The target was a putative acetyltransferase from Enterobacteriaceae.

Target sequence: MTSLLEDESARPALSLLARYEGKAVGHILFTRATFKGEMDSPLMHILAPLAVIPEYQGMGVGGRLIRTGIEHLRLMGCQTVFVLGHATYYPRHGFEPCAGDKGYPAPYPIPEEHKACWMMQSLTAQPMTLTGHIRCADPDETGALT

Starting binder sequence: QEIVEEDGSILKLNDSNEKEARKFMKKMFKKQMKKVKKIIKKKGGIKGVSESELFLLKIDLLHNQFVFQ

This is the structural model for those sequences.
Amino acid sequence: MTSLLEDESARPALSLLARYEGKAVGHILFTRATFKGEMDSPLMHILAPLAVIPEYQGMGVGGRLIRTGIEHLRLMGCQTVFVLGHATYYPRHGFEPCAGDKGYPAPYPIPEEHKACWMMQSLTAQPMTLTGHIRCADPDETGALT
Amino acid sequence: QEIVEEDGSILKLNDSNEKEARKFMKKMFKKQMKKVKKIIKKKGGIKGVSESELFLLKIDLLHNQFVFQ
Repeated sequence: MTSLLEDESARPALSLLARYEGKAVGHILFTRATFKGEMDSPLMHILAPLAVIPEYQGMGVGGRLIRTGIEHLRLMGCQTVFVLGHATYYPRHGFEPCAGDKGYPAPYPIPEEHKACWMMQSLTAQPMTLTGHIRCADPDETGALT
Repeated sequence: QEIVEEDGSILKLNDSNEKEARKFMKKMFKKQMKKVKKIIKKKGGIKGVSESELFLLKIDLLHNQFVFQ
């Protein structure tokens, strides 16, 4: 998880820390996404991870981290943000389910019954002209999930 | 629902708060991994967990908002 902050393939990254009364209570990371095999990909990001300590869950911290992060990414010129996440949560924050069906297959296998968990959000008014498999940061950095 | 908006701040990571963020992320990942391991144990180990359930647990590991479960 923390090695993603140093991974060159994840750059440029956006990392936000939420504090309450001086204590870290939440964190969100957006890392660079590209089209597989494309040298000049548009600026895109993947949201992962998002963490909020239990005492502050359900109090809007996650939503504020997401909204603030997306606004920062929009100002950077990011065209699209992807997330692999709960399909019951992320759509309230503007993510559209089933990004693979829209021409943006995920960088890893997703069971058909869970295809709604791979989501995307356009941050610009102009539609993206490219489609293709999405590539994320080096899998070795995230391989602990096996 | 309003506590973070009244007294909280959201900070872009920089040199002055990077160590705090790394410590937080490491702690939260450890906590989530413990929760995931407990769920798997309750189901009788890996063979008690379907491929579909394992996929959802991997999502939970990346997004520690079990409150939505």

All structures and binding effects described here were predicted by computation, not measured.

## Variant 1

The starting binder received Q1->A, L61->F and Q65->E. Q1 had grazed target M59, L61 had rested on target L145, and Q65 had lain against target L50 and Y89. The mutations weakened predicted affinity and were not kept. A1 and F61 made no lasting contact, and E65 only brushed target Q57, suggesting that lost packing was the cost.

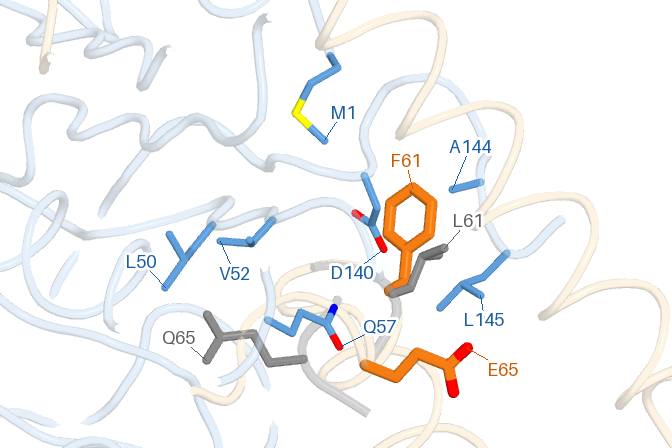
Binder Q65->E and L61->F near target L50, Q57 and L145, with old side chains gray, new ones orange and target residues blue. In every panel, a dashed line is a polar contact in that particular model; the text follows the consensus of the predictions, so the two can differ.

## Variant 2

F24->R and K58->R altered both binder helices. F24, in the first, had covered target A24 to H27 and I53; K58, in the second, had touched target L145. Introduced together, they were a large setback for predicted binding. R58 added contacts with target Y108 and T142, but R24 hardly reached the target, probably because a charged side chain suited that largely nonpolar patch poorly.

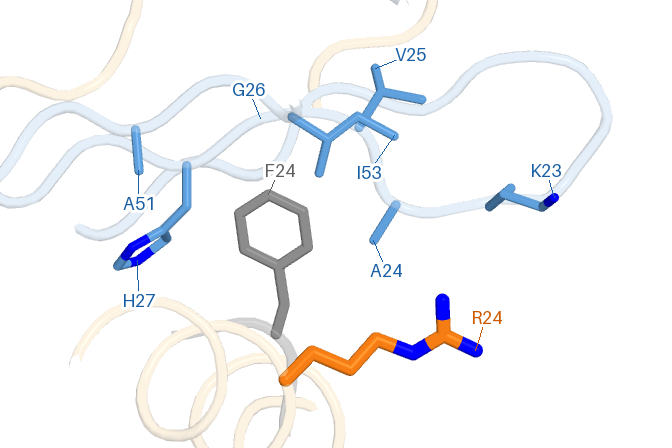
Binder F24->R beside target A24 to H27 and I53.

## Variant 3

This variant combined I10->T, N64->V and V67->A. I10, on the binder's strand, had nestled among target L16, A18, R64, L65 and T68. In the binder's tail, N64 had hydrogen-bonded to target L50, V52 and Q57, and V67 had touched Q57. Computationally, the variant bound comparably to the working design and was not adopted. Strand packing and pairing were lost, but V64 and A67 made hydrogen bonds through their backbones, which may explain the tail's tolerance.

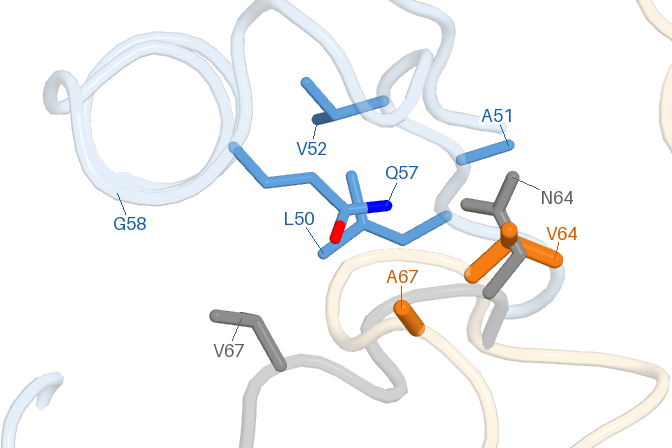
Binder N64->V and V67->A near target L50, V52 and Q57.

## Variant 4

Q1->Y, L56->N and Q69->I came next. L56, in the second helix, had leaned on target H114, while both terminal glutamines had only skimmed the target. This form was predicted to perform worse than the working design. Y1 reached target H72, but N56 nearly let go of H114, whose ring was plausibly better covered by a nonpolar side chain.

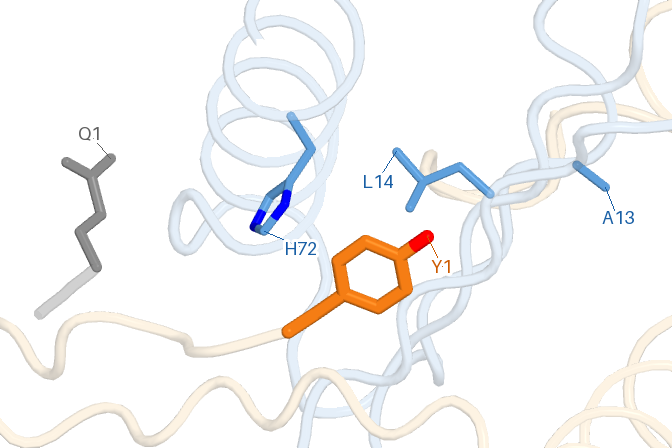
Binder Q1->Y near target L14 and H72, with the old binder overlaid on the new pose.

## Variant 5

E20->K was paired with H63->F. E20, in the first helix, had formed a salt bridge with target R19; H63, in the tail, had hydrogen-bonded to target Y90 and the L84 backbone. The pair lowered predicted affinity. K20 placed a like charge near R19, F63 packed against target A48 and L84 without hydrogen bonds, and the binder shifted. Either lost polar match could have been responsible.

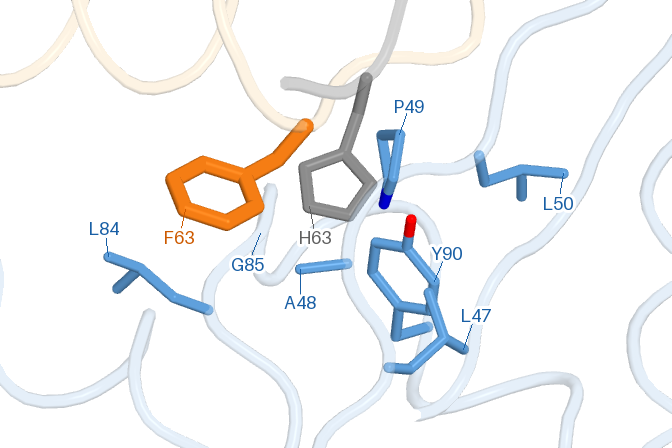
Binder H63->F among target A48, L84 and Y90.

## Variant 6

I3->M and Q69->E changed the binder's ends, where I3 had contacted target Y20 and M59, and Q69 had grazed target H86. The change was neutral for modelled binding and was not retained. M3 found no stable partner and E69 only brushed target R92, suggesting that neither position contributed much.

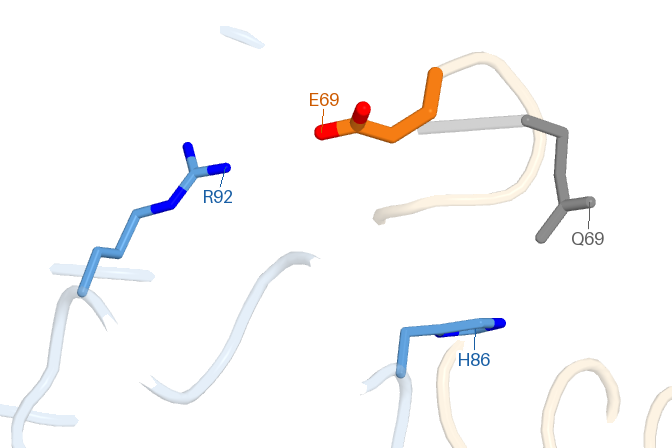
Binder Q69->E with target H86 and R92.

## Variant 7

The mutations were F24->S, M28->V and F68->M. F24 had covered target A24 to H27 and I53, while M28, a helical turn away, had met target A51 and I53. F68 had lacked a steady partner. Computationally, this binder compared unfavorably with the working design. S24 only grazed target A24, and V28 kept I53 alone, so the smaller side chains probably left the patch underfilled.

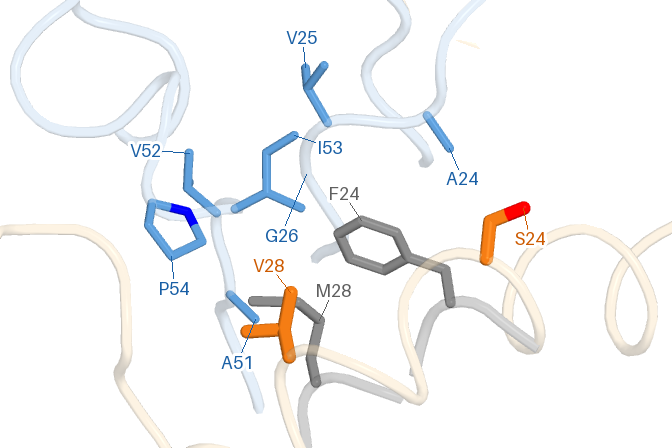
Binder F24->S and M28->V facing target A24, A51 and I53.

## Variant 8

Q1->L, K12->R and F24->W were made together. Q1 had skimmed target M59, K12 had lain along target L14 and L16, and F24 had occupied the patch around target G26. The form performed worse than the working design in the prediction. R12 kept its partners and W24 hydrogen-bonded to the target A24 backbone, but binder M28 lost target A51 and binder E20 lost its salt bridge. The larger ring may have displaced its neighbors.

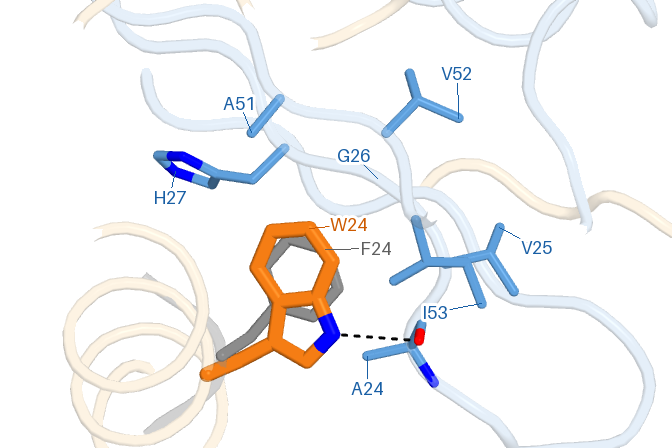
Binder F24->W against target A24 to H27, A51 and I53.

## Variant 9

D7->N and F29->N replaced a loop residue touching target Y20 and a first-helix residue touching target A144. They left predicted affinity about as it was, and the working design stood. Both asparagines made only glancing contacts, while binder V4 gained target Y20 and M59, possibly offsetting the loss.

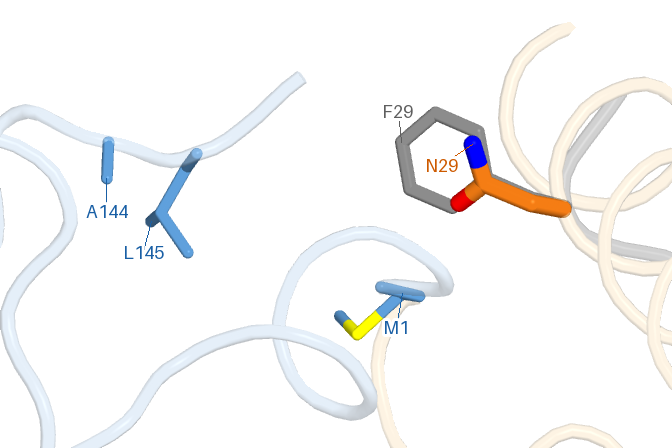
Binder F29->N near target M1, A144 and L145.

## Variant 10

This variant carried F24->K, D60->L and N64->R. F24 had spanned target A24 to H27, D60 had hydrogen-bonded to target H86, and N64 had paired with the target L50 backbone. The set was a major setback for predicted binding. R64 preserved that pairing, but K24 largely left its patch and L60 held no contact. Losing both the ring packing and the bond to H86 was the likely cause.

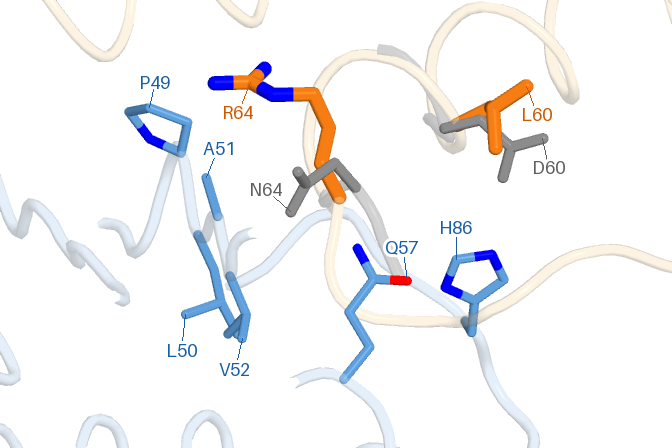
Binder N64->R and D60->L with target L50, V52 and H86.

## Variant 11

S9->I, L62->K and V67->R were combined. S9 had paired with the backbone of target R19, and L62, ending the second helix, with that of target L50; V67 had touched target Q57. Computationally, this binder compared favorably with the working design and replaced it. K62 kept the pairing, packed against target M1 and P49, formed a salt bridge with target D138 and hydrogen-bonded to the target P139 backbone. I9 met target R64, R67 met target H86, and the strand slipped so that binder I10 paired with R19. The lysine's charge match plausibly helped, although it was not tested alone.

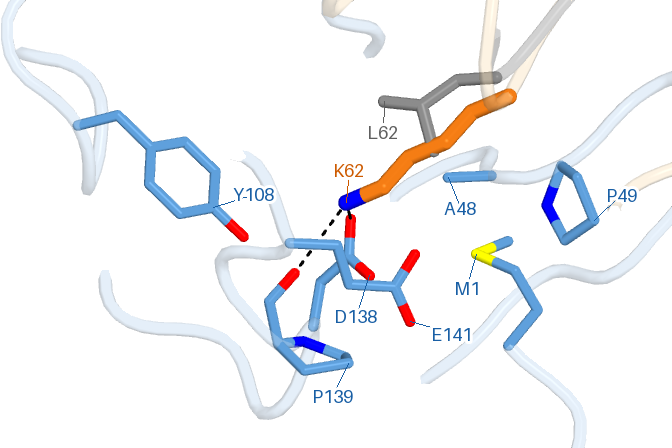
Binder L62->K among target M1, P49, D138 and P139.

## Variant 12

E5->R and M28->L were applied to the new working design, in which E5 had formed a salt bridge with target R64 and M28 had contacted target A51 and I53. This form was predicted to perform worse. L28 retained both partners, whereas R5 scarcely reached R64, and binder F24 and K62 lost some packing. The charge reversal may have contributed.

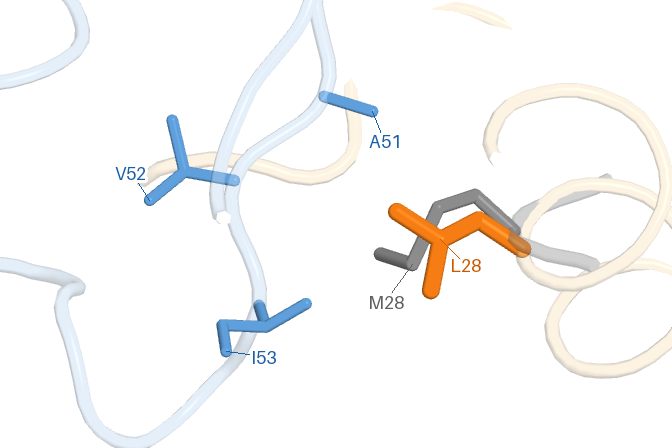
Binder M28->L beside target A51 and I53.

## Variant 13

L13->W accompanied R22->G. L13, just past the strand, had touched target L16 and H72; R22, in the first helix, had touched target T2 and L5. Predicted affinity was essentially unchanged, and neither mutation was kept. W13 added target L14 while G22 gave up most contact, so the effects may have cancelled.

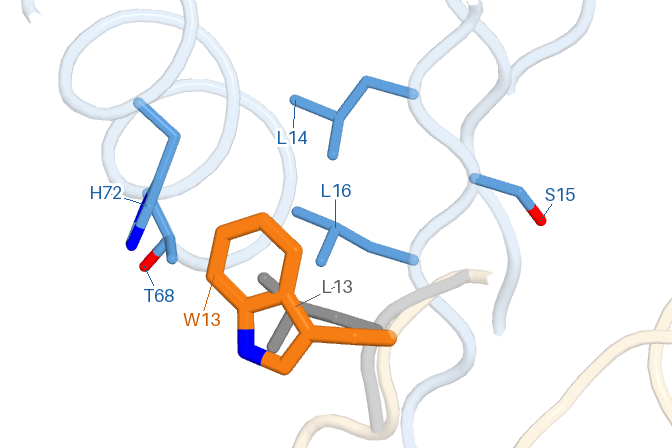
Binder L13->W near target L14, L16 and H72.

## Variant 14

The mutations were E5->I, K62->E and F66->W. E5 and K62 had formed salt bridges with target R64 and D138, respectively, and F66 had rested on target Y89. Together they set modelled binding back. I5 still touched R64 and W66 gained a hydrogen bond to target H86, but E62 kept only its backbone pairing. A carboxylate was probably unwelcome near the acidic D138.

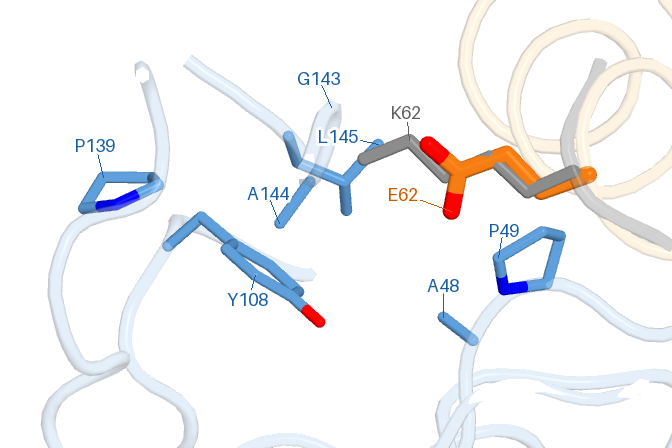
Binder K62->E near target P49, Y108 and P139.

## Variant 15

F24->Y was combined with Q69->E. F24 had contacted target L17, A24 to H27, A51 and I53; Q69 had brushed target R92. Computationally, the variant bound less favorably than the working design. Y24 hydrogen-bonded to the target backbone at V25, A51 and I53, and E69 engaged target G60 and R92, but binder K62 lost packing and its pairing with target L50. Since Q69->E had been tolerated in variant 6, accommodating the added hydroxyl seemed the likelier problem.

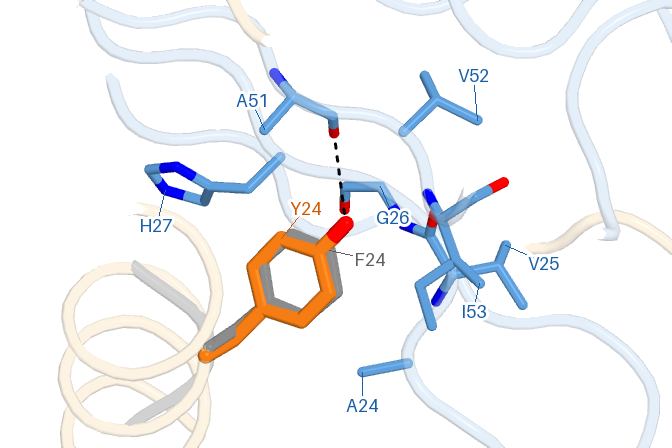
Binder F24->Y with target V25, A51 and I53.

## Variant 16

L11->A and F55->S were introduced together. L11, on the strand, had touched target A18 and T68; F55, in the second helix, had sat among target L84, I110, P111, H114 and C117. This form was predicted to perform far worse than the working design. A11 made only a backbone pairing with target L17, S55 retained only P111, and the binder shifted. Emptying the largely hydrophobic pocket probably removed an anchor.

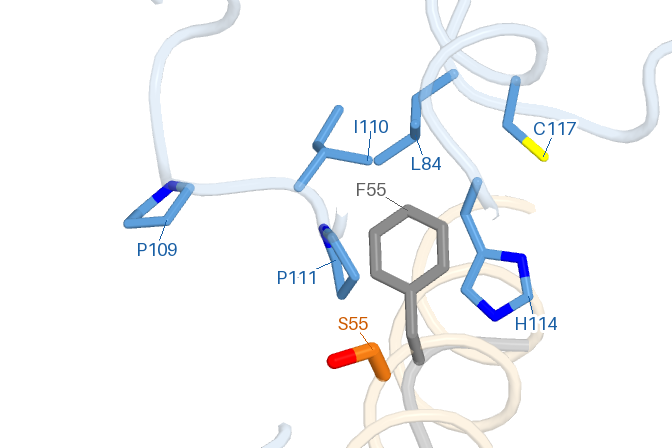
Binder F55->S among target L84, I110, P111, H114 and C117.

## Variant 17

This variant carried E20->A, F55->I and I59->D. E20 had formed a salt bridge with target R19, F55 had filled the pocket by target I110, and I59 had lain against target L84 to H86 and C117. The mutations sharply weakened predicted affinity. A20 lost the bridge, I55 merely grazed target Y108, and D59 had no stable contact. Isoleucine probably lacked the ring's reach, and aspartate would have been costly to bury, though the effects were not separated.

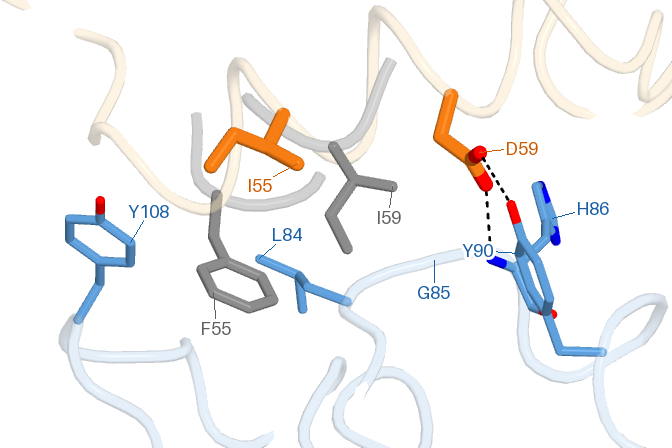
Binder F55->I and I59->D near target L84, H86 and Y108, with the old binder overlaid on the new pose.

## Variant 18

V4->E and D15->E changed loop residues on either side of the binder's strand, neither in steady contact with the target. They were an improvement for predicted binding and were carried forward. Neither glutamate engaged the target, but the strand regained its original register, with binder I9 pairing with target R19 and binder I10 touching target L16. The contacts did not explain how the mutations produced the gain.

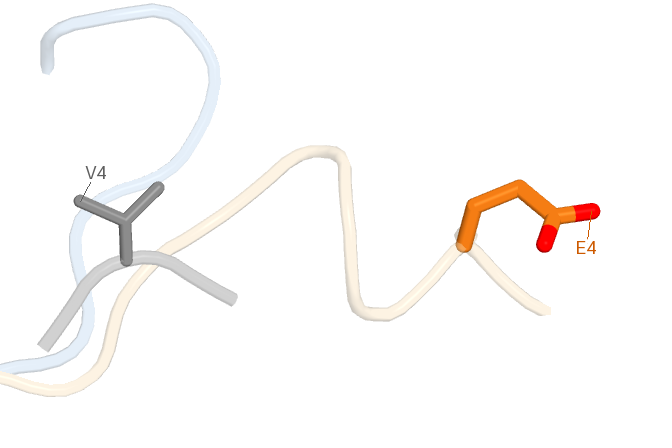
Binder V4->E, with the old binder overlaid on the new pose and no target residue near enough to draw.

## Variant 19

S16->A, K62->L and F68->N were tried together. S16 had lacked a partner, K62 had engaged target M1, P49, L50, D138 and P139, and F68 had skimmed target T88. Computationally, this binder compared very unfavorably with the working design. A16 and N68 remained peripheral. L62 kept the L50 pairing and touched target T142, but the salt bridge vanished and the binder shifted, again suggesting that the lysine mattered.

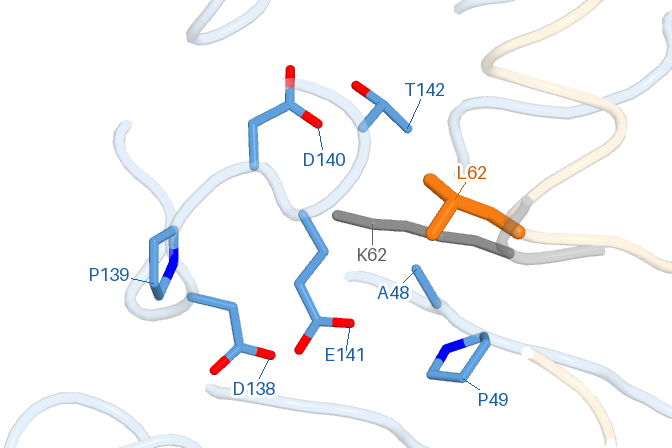
Binder K62->L near target P49, D138 and T142.

## Final design

The best design was variant 18, carrying V4->E, S9->I, D15->E, L62->K and V67->R. It was predicted to bind far better than the starting binder, and its interface was modelled with confidence.

Final binder sequence: QEIEEEDGIILKLNESNEKEARKFMKKMFKKQMKKVKKIIKKKGGIKGVSESELFLLKIDLKHNQFRFQ

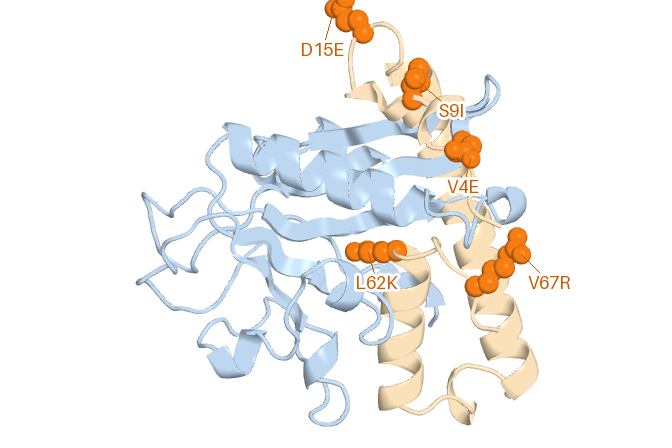
The final complex, with the target pale blue, the binder pale orange and side chains differing from the start as orange spheres.

## What the predictions favored

Because mutations were always made in groups, preferences at single positions remained inferences. The predictions favored phenylalanine at binder position 24, over target A24 to H27 and I53, and at position 55, in the pocket lined by target L84, I110 and P111. Nonpolar binder M28, L56 and I59 supported these anchors.

Around them, the favored polar matches were binder K62 with target D138, binder E20 with target R19, binder D60 with target H86, and binder H63 with target L84 and Y90. Backbone pairing joined the binder's strand to target S15 to R19 and its tail to target L50. Side chains at binder positions 10, 13, 64 and 67 tolerated some change, and glutamates at 4 and 15 were favored together despite making no contact.

The predictions disfavored small or charged residues at binder position 24, and even tyrosine or tryptophan there, whose extra hydrogen bonds came with losses elsewhere. They also argued against serine or isoleucine at 55, aspartate at 59, positive charge facing target R19 or R64, and glutamate or leucine in place of the lysine at 62.